# A nanobody on the surface of a MarR family regulator

The surface this nanobody covers is a patchwork of short strands, loops and helix edges, where small nonpolar side chains and exposed backbone lie beside arginines. It belongs to our target, a MarR family transcriptional regulator from Pseudonocardiaceae, possibly just one domain of that protein.

Here is the target: MNGNEKTGSPAAHPVVNHRMRAMLRAVGAGRGRVSCSSEPDLFIDGLSCGDQFAAHALAHQGLVRAARPGRPGELVPAVLTPAGQALVNPEQRSVA

And here is the starting nanobody: EVQLVESGGGLVQAGGSLRLSCVASGIISSNSNMAWYRQPPGNERDWVATIGPDLTDVADSVKGRFTVSRDNAKNTLYLQMNSLEPEDTATYYCWDLDRRIWGQGTLVTVSS

Structure prediction before any mutation:
């Protein structure tokens, strides 16, 4: 049972595991870059992430975007969308 | 729905300055990633600057002359353009990176 993996508008409630949340936190800290392609790979601190399925899921769910265009295969800075930021912030502040 | 409306373009002599504005018709958060692009006559659209909570970056060709900023209380993105040169002539577009929405563009013409 793969649960309610909703895809749609970026305002939906994305489903991310602990590893994906760590990737988001790294991107939010300015440590992420993505390749310019239809299937962007994520690089953290210049190293390719070992779990690119998770990285592609972050982009597919509208949580991570390339900051600017580049040539095919070029690494450009990655940024968090507002939806991605919300996932990092609530996890970090576990208080109401 | 969100719409982006640019303003502030016009005719200016080389060496002059302009400030472009982009007002969002709708709520954008301080976490939004916004950008400026420009399209010179007969050419493709070029990236100029991006501003977001994690990053502010400006294309090398305009670094030191252009500054991107925003006023979140007014849902407005700015591009301050100083020391304008004829090659800066283009239609300037606001881009919401997160929603993938373009503004209508505002024309800047720099005459020698």

Every structure and outcome here reflects how a prediction model sees the interface, and none comes from the lab. Numbering runs sequentially along each chain, with no antibody scheme. Each round makes substitutions in the template, the best binder so far, and we keep them only if the variant comes out ahead.

## The CDR loops and the target's helix edges

We begin with D54S/D98Y, which is predicted to bind far more weakly. In the template, the binder's Asp54 in CDR2 rests against target Gly28, and its Asp98 in CDR3 against target Pro82. The variant has no dependable pose, so we cannot tell whether the small serine or the bulky tyrosine is responsible.

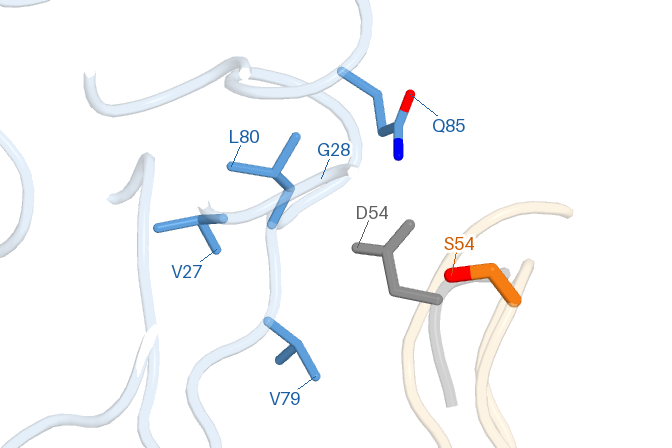
D54S laid onto the earlier design's pose near target Val27, Gly28 and Leu80, with the old side chain gray, the new one orange and target residues blue. Only one of the repeated predictions is pictured each time, with dashes for its possible hydrogen bonds; a bond that most other predictions lack is treated as absent in the text.

Round two, N33F/D54M, also comes out far behind in the prediction. The binder's Asn33, in CDR1, lies against target Val79 and hydrogen-bonds to the backbone of target Leu80. Phenylalanine's side chain cannot make that bond, but position 54 changes too, and the model cannot place the variant reliably.

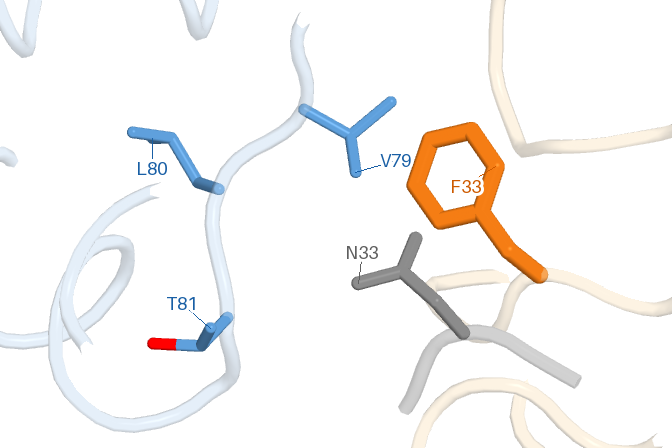
N33F beside target Val79, Leu80 and Thr81.

With N31F/D54G, the modelled interaction gets stronger. The binder's Asn31 touched target Pro82 and Gln85, while the new ring lies against Gln85 and Gln92. Gly54 only grazes target residues 28 to 30, and the binder's Leu55 loses contact with target Val79. The ring may bury more surface, or removing the aspartate may ease a close approach. Both substitutions enter the template.

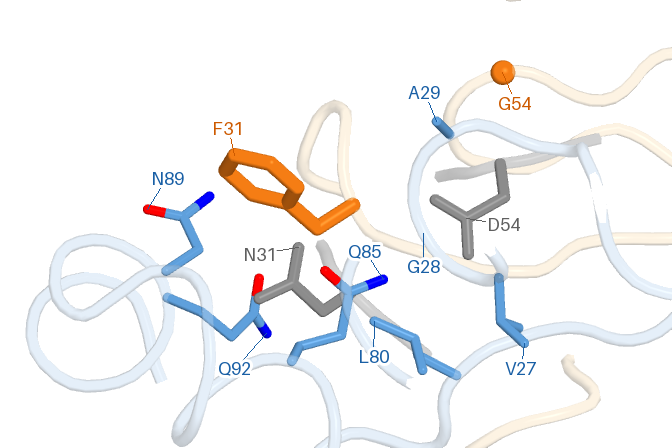
N31F and D54G among target Gly28, Ala29, Gln85 and Gln92.

N33M/D98H brings a large predicted loss. Methionine removes the amide that bonded to target Leu80, and histidine replaces the acid beside target Pro82. With no trustworthy pose, their effects cannot be separated.

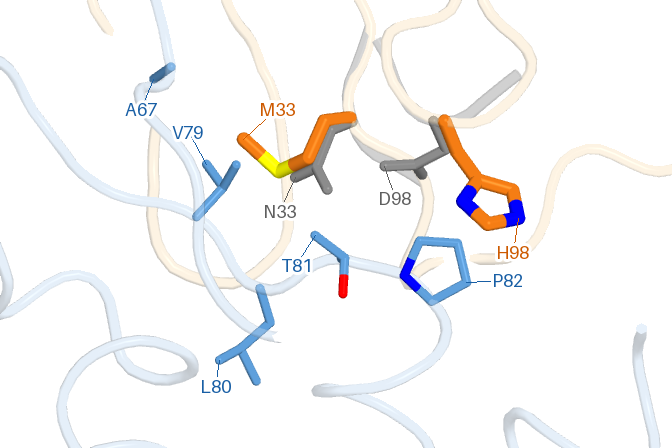
D98H and N33M laid onto the earlier design's pose, near target Val79, Leu80 and Pro82.

Next, F31Q/L97E is predicted to weaken binding greatly. It takes the ring away from the target's two glutamines and puts a charge where the binder's Leu97 met target Ala67. Losing two nonpolar contacts is a plausible cause, though no reliable structure emerges to confirm it.

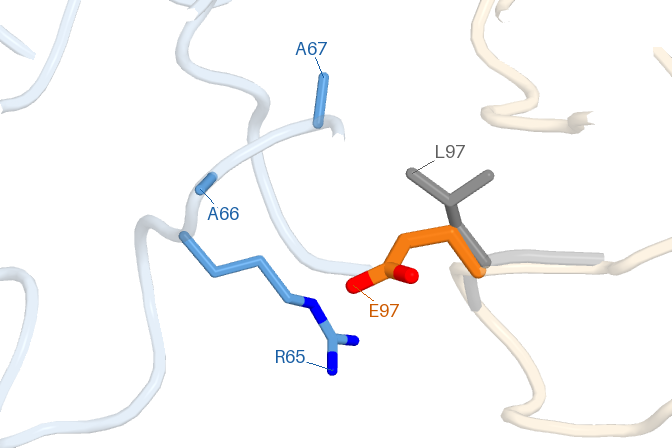
L97E near target Arg65, Ala66 and Ala67.

In round six, N33F alone comes out far behind in the prediction. The model again settles on no pose, and this time one substitution is enough. I infer that the spot beside target Val79 and Leu80 suits a compact polar side chain better than a ring.

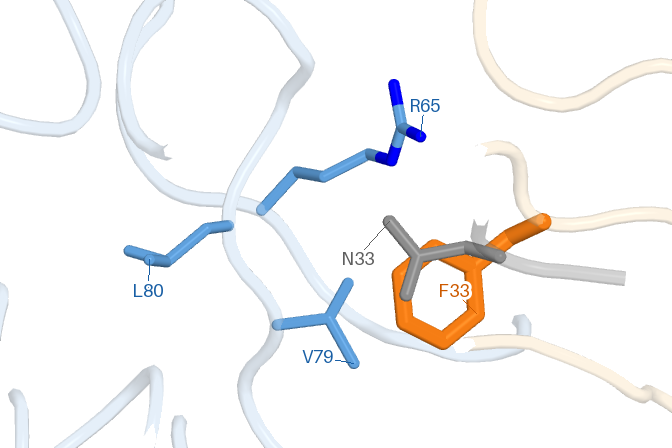
N33F with target Arg65, Val79 and Leu80.

## Around the target's Arg65 and Ala67

T50Y is predicted to bind much more weakly. The binder's Thr50, in CDR2, hydrogen-bonds to the backbone of target Ala67. Tyrosine also has a hydroxyl, but carries it much farther out. The pose becomes uncertain, perhaps because the ring has no room.

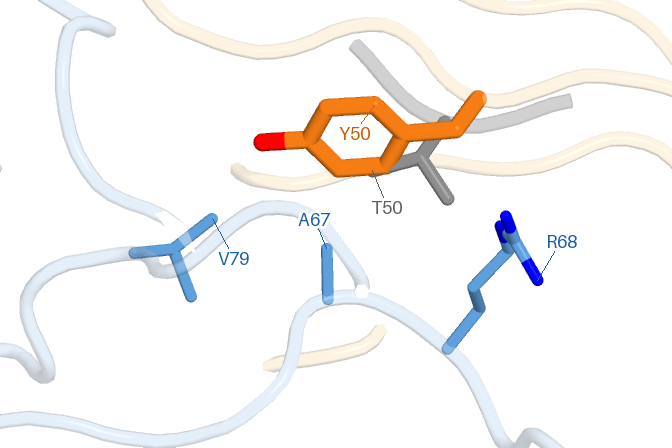
T50Y near target Ala67, Arg68 and Val79.

T50V/R100E gives a predicted gain. Valine, about the size of threonine, trades the hydrogen bond for nonpolar contact with target Ala67. In CDR3, the binder's Arg100 sat near the like charge of target Arg65, and Glu100 now forms a salt bridge with it. Elsewhere, the binder's Pro53 gains a backbone hydrogen bond to target Gly30, while its Phe31 leaves target Gln85.

Turning repulsion into attraction is an appealing explanation, but neither substitution is tested alone. We carry both forward.

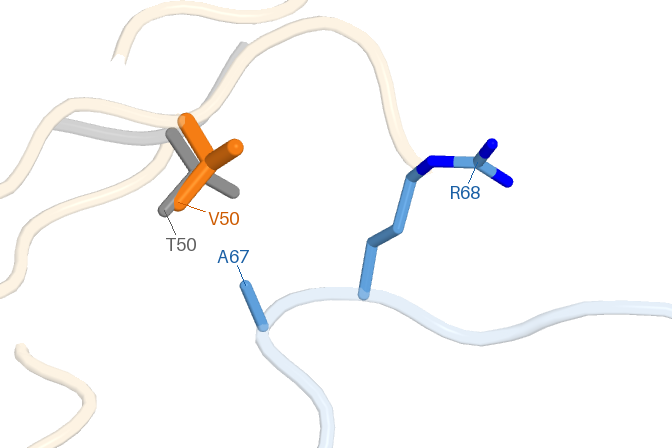
T50V beside target Ala67 and Arg68.

For L55Q/L97R, the modelled interaction gets far weaker. The template's Leu55 touches target Pro77, and its Leu97 contacts target Ala67 and makes a backbone hydrogen bond to Arg65. The variant cannot be placed with confidence. It makes both side chains polar and may bring a positive charge back near that arginine.

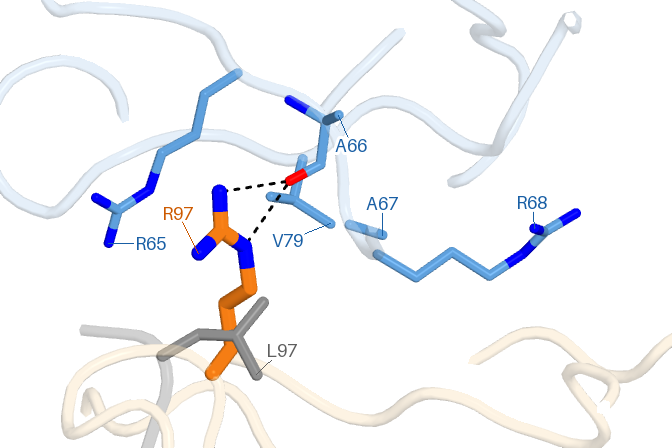
L97R near target Arg65, Ala67 and Val79.

## The glycine-rich turn and the Val79 strand

Round ten, G54P/L55P, produces a large predicted loss. The binder's Pro54 presses against target Gly28, Ala29 and Gly30, and its Pro55 meets target Val79 instead of Pro77. The pose shifts, and the backbone bond to target Gly30 disappears. Three consecutive prolines may leave CDR2 too rigid to fit.

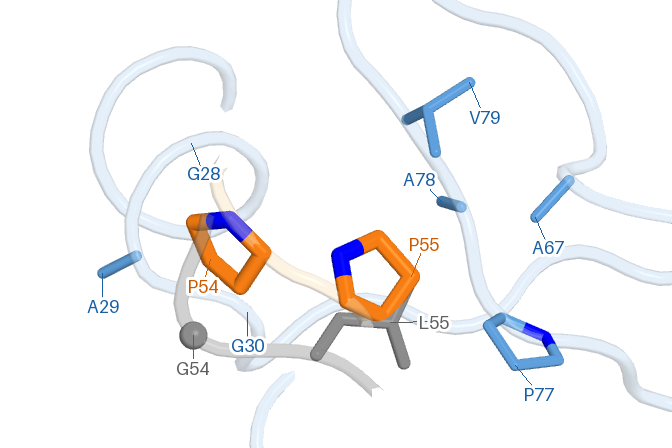
L55P and G54P with target Gly28, Ala29, Gly30, Pro77 and Val79.

D98Q, on its own, is predicted to weaken binding sharply. The aspartate rested on target Pro82, whereas the longer, neutral glutamine only brushes Pro82 and Gln85. The binder's Phe31 loses target Asn89 and Gln92, and its Asn33 loses the bond to target Leu80, although its Asp57 gains contact with target Arg68. The short acid may help seat this whole edge.

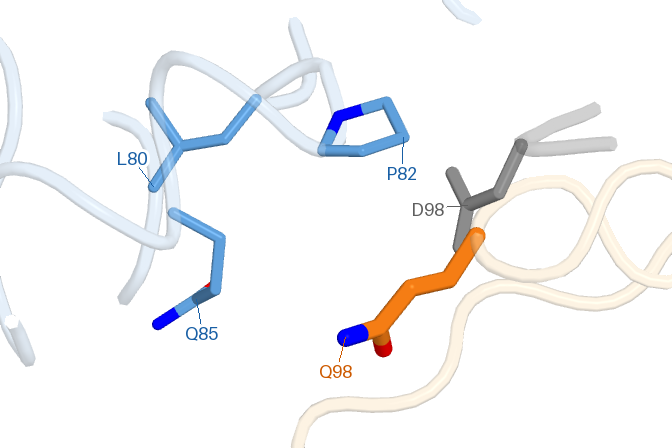
D98Q near target Leu80, Pro82 and Gln85.

N33I/V50F comes out far behind in the prediction, and without a credible pose. Isoleucine removes the amide facing target Leu80, while phenylalanine adds bulk beside target Ala67. Each resembles an earlier single substitution that did poorly, so either could be responsible.

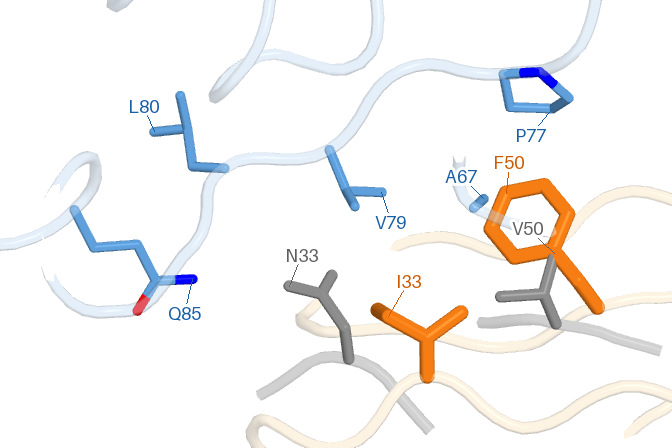
N33I and V50F with target Ala67, Val79 and Leu80.

F31Y/L55A is predicted to bind far more weakly. The binder's Tyr31 keeps target Gln92 and exchanges Asn89 for Gln85. Its Ala55 makes no lasting contact where leucine reached target Pro77, and the backbone bond to target Gly30 goes. I suspect the shortened side chain, though the pair cannot establish that.

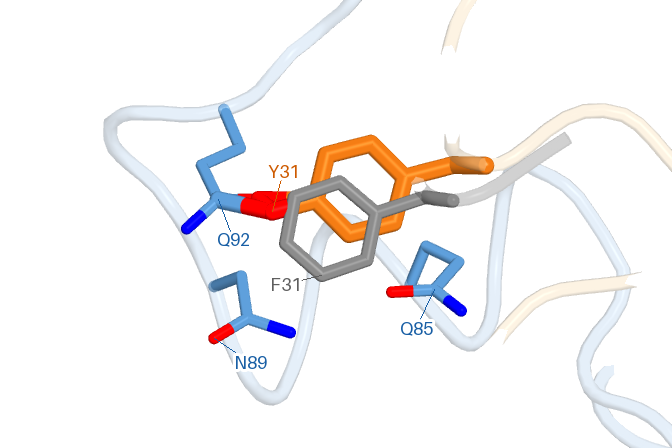
F31Y near target Gln85, Asn89 and Gln92.

With P53I, the modelled interaction gets weaker. The binder's Pro53 bonded backbone to backbone with target Gly30, but isoleucine only skims target Gly28, Gly30 and Gln85. The binder's Phe31 also loses target Asn89. Proline probably helps hold CDR2 in a shape that matches the turn.

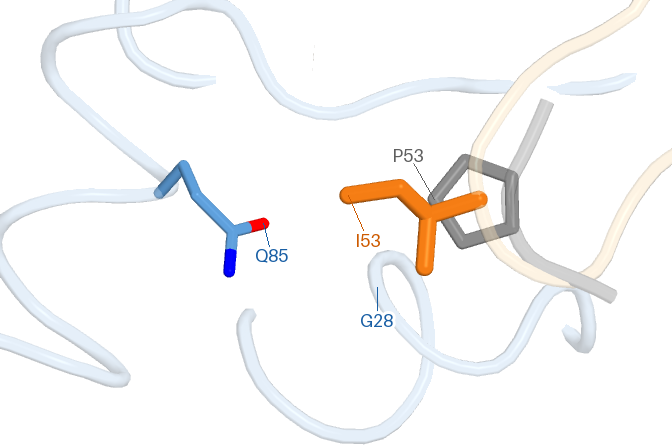
P53I beside target Gly28 and Gln85.

Round fifteen, F31S/N33F, is a large predicted loss. The binder's Ser31 makes no steady contact, while its Phe33 lies on target Ala67 and Val79 without the bond to Leu80. The pose shifts, giving the binder's Tyr37 and Trp95 contacts with target Pro69, and its Asp46 a salt bridge to target Arg71. These apparently cannot offset what is lost, including the contacts of binder positions 50, 53 and 98.

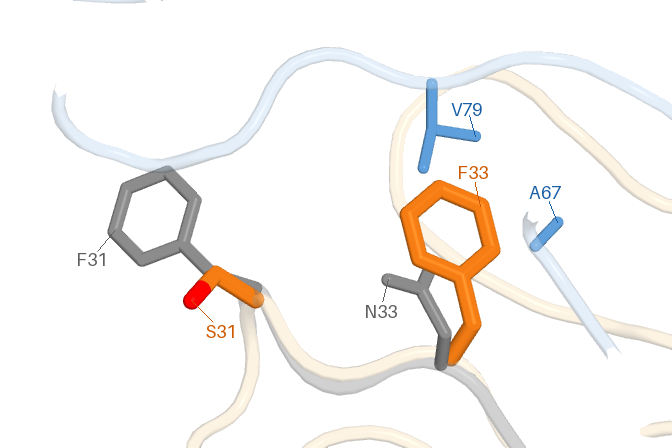
N33F and F31S near target Ala67 and Val79, with the old binder laid onto the new pose.

## CDR2 between Gly30, Arg68 and Pro77

D57W is predicted to weaken binding greatly. The binder's Asp57 forms a salt bridge with target Arg68 and touches Pro77. Tryptophan covers target Pro77 and Val79 but gives up the charge pair. As the pose shifts, the binder's Leu55 moves from target Pro77 to Gly30, and Pro53 loses its backbone bond. The added nonpolar surface seems a poor trade.

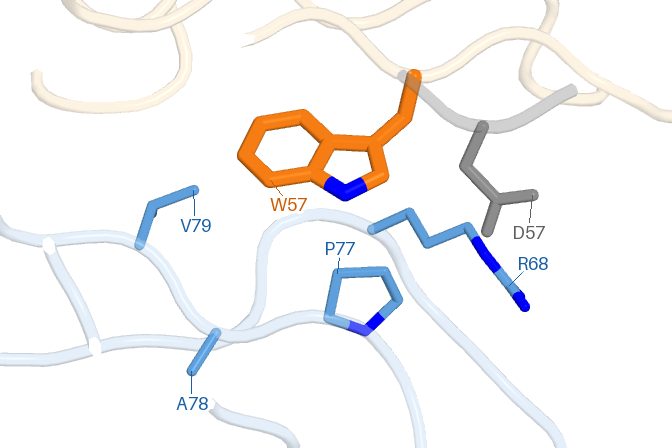
D57W with target Arg68, Pro77 and Val79.

L55W comes out ahead in the prediction. Leucine touched only target Pro77, whereas tryptophan spans Gly30, Ala67 and Pro77. The pose shifts, bringing the binder's Val50 against target Arg68 and its Pro53 against target Ala29 and Gly30. Its Phe31 leaves target Asn89 and Gln92, and its Asn33 no longer bonds to target Leu80.

A broad ring over small residues from three separate stretches of chain appears to outweigh those losses. Trp55 joins the template.

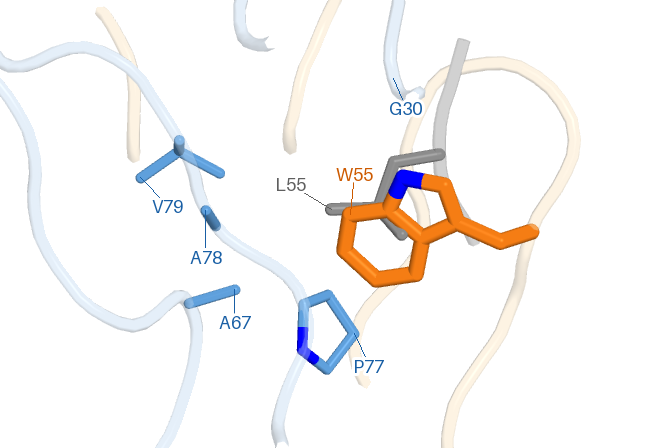
L55W among target Gly30, Ala67 and Pro77.

F31T/P53D is predicted to bind more weakly. The template's Phe31 now lies on target Ala29, and threonine makes no steady contact in its place. Aspartate only grazes target Ala29 and Gly30, where proline sat closely. Both changes thin the nonpolar cover over this turn, which may explain the result.

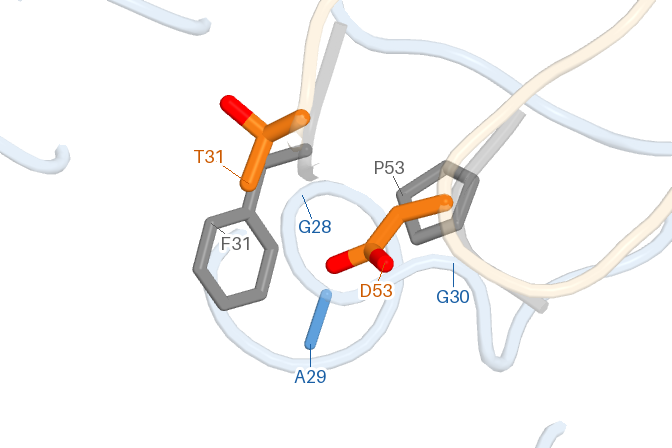
P53D and F31T near target Gly28, Ala29 and Gly30.

For P53M/D57S, the modelled interaction gets much weaker. Methionine contacts target Gln85 rather than Ala29 and Gly30. Serine gives up the salt bridge to target Arg68 and only brushes target Arg33 and Pro77. In the shifted pose, the binder's Asn33 regains its bond to target Leu80, but its Trp47, Val50 and Trp55 lose target Pro69, Arg68 and Ala67, respectively. Either substitution could drive the change.

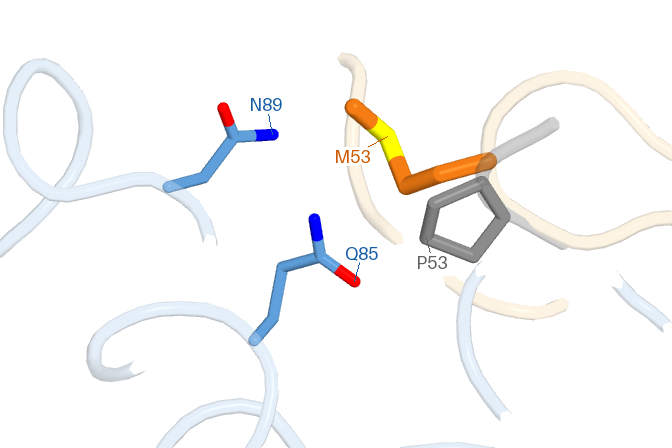
P53M near target Gln85 and Asn89, with the old binder laid onto the new pose.

## The interface as a whole

The best design is the template from round seventeen, carrying N31F/T50V/D54G/L55W/R100E. It is predicted to bind far more tightly than the starting nanobody, and the model is confident in its interface.

Its sequence is: EVQLVESGGGLVQAGGSLRLSCVASGIISSFSNMAWYRQPPGNERDWVAVIGPGWTDVADSVKGRFTVSRDNAKNTLYLQMNSLEPEDTATYYCWDLDREIWGQGTLVTVSS

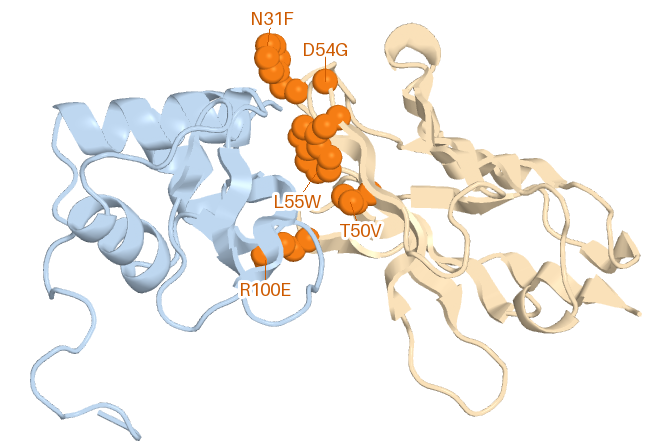
The whole final complex, with the target pale blue, the binder pale orange and side chains that differ from the start as orange spheres.

So what does this target want? The predictions favor nonpolar cover over its small residues. That means the binder's Trp55 across target Gly30, Ala67 and Pro77, its Leu97 on target Ala67 and Val79, and its Pro53 and Phe31 at target Ala29, with a small Gly54 alongside. The framework's Trp47, never varied, rests on target Arg68 and Pro69.

They also favor acids facing the target's arginines: binder Glu100 with Arg65, Asp57 with Arg68, and the unvaried Asp60 with Arg71. Compact side chains complete the interface, with the binder's Asn33 at target Val79, Val50 at target Arg68, and Asp98 at target Gln85. Every variant that replaces Asn33 does poorly, although its hydrogen bond is absent from the best design.

Single substitutions argue against a large ring at binder positions 33, 50 and 57, isoleucine at 53, and glutamine at 98. Paired ones caution, less firmly, against charge at 97 and smaller side chains at 31 and 55. Above all, the predictions favor putting bulk where it can bridge the target's small residues while keeping the acids paired with its arginines.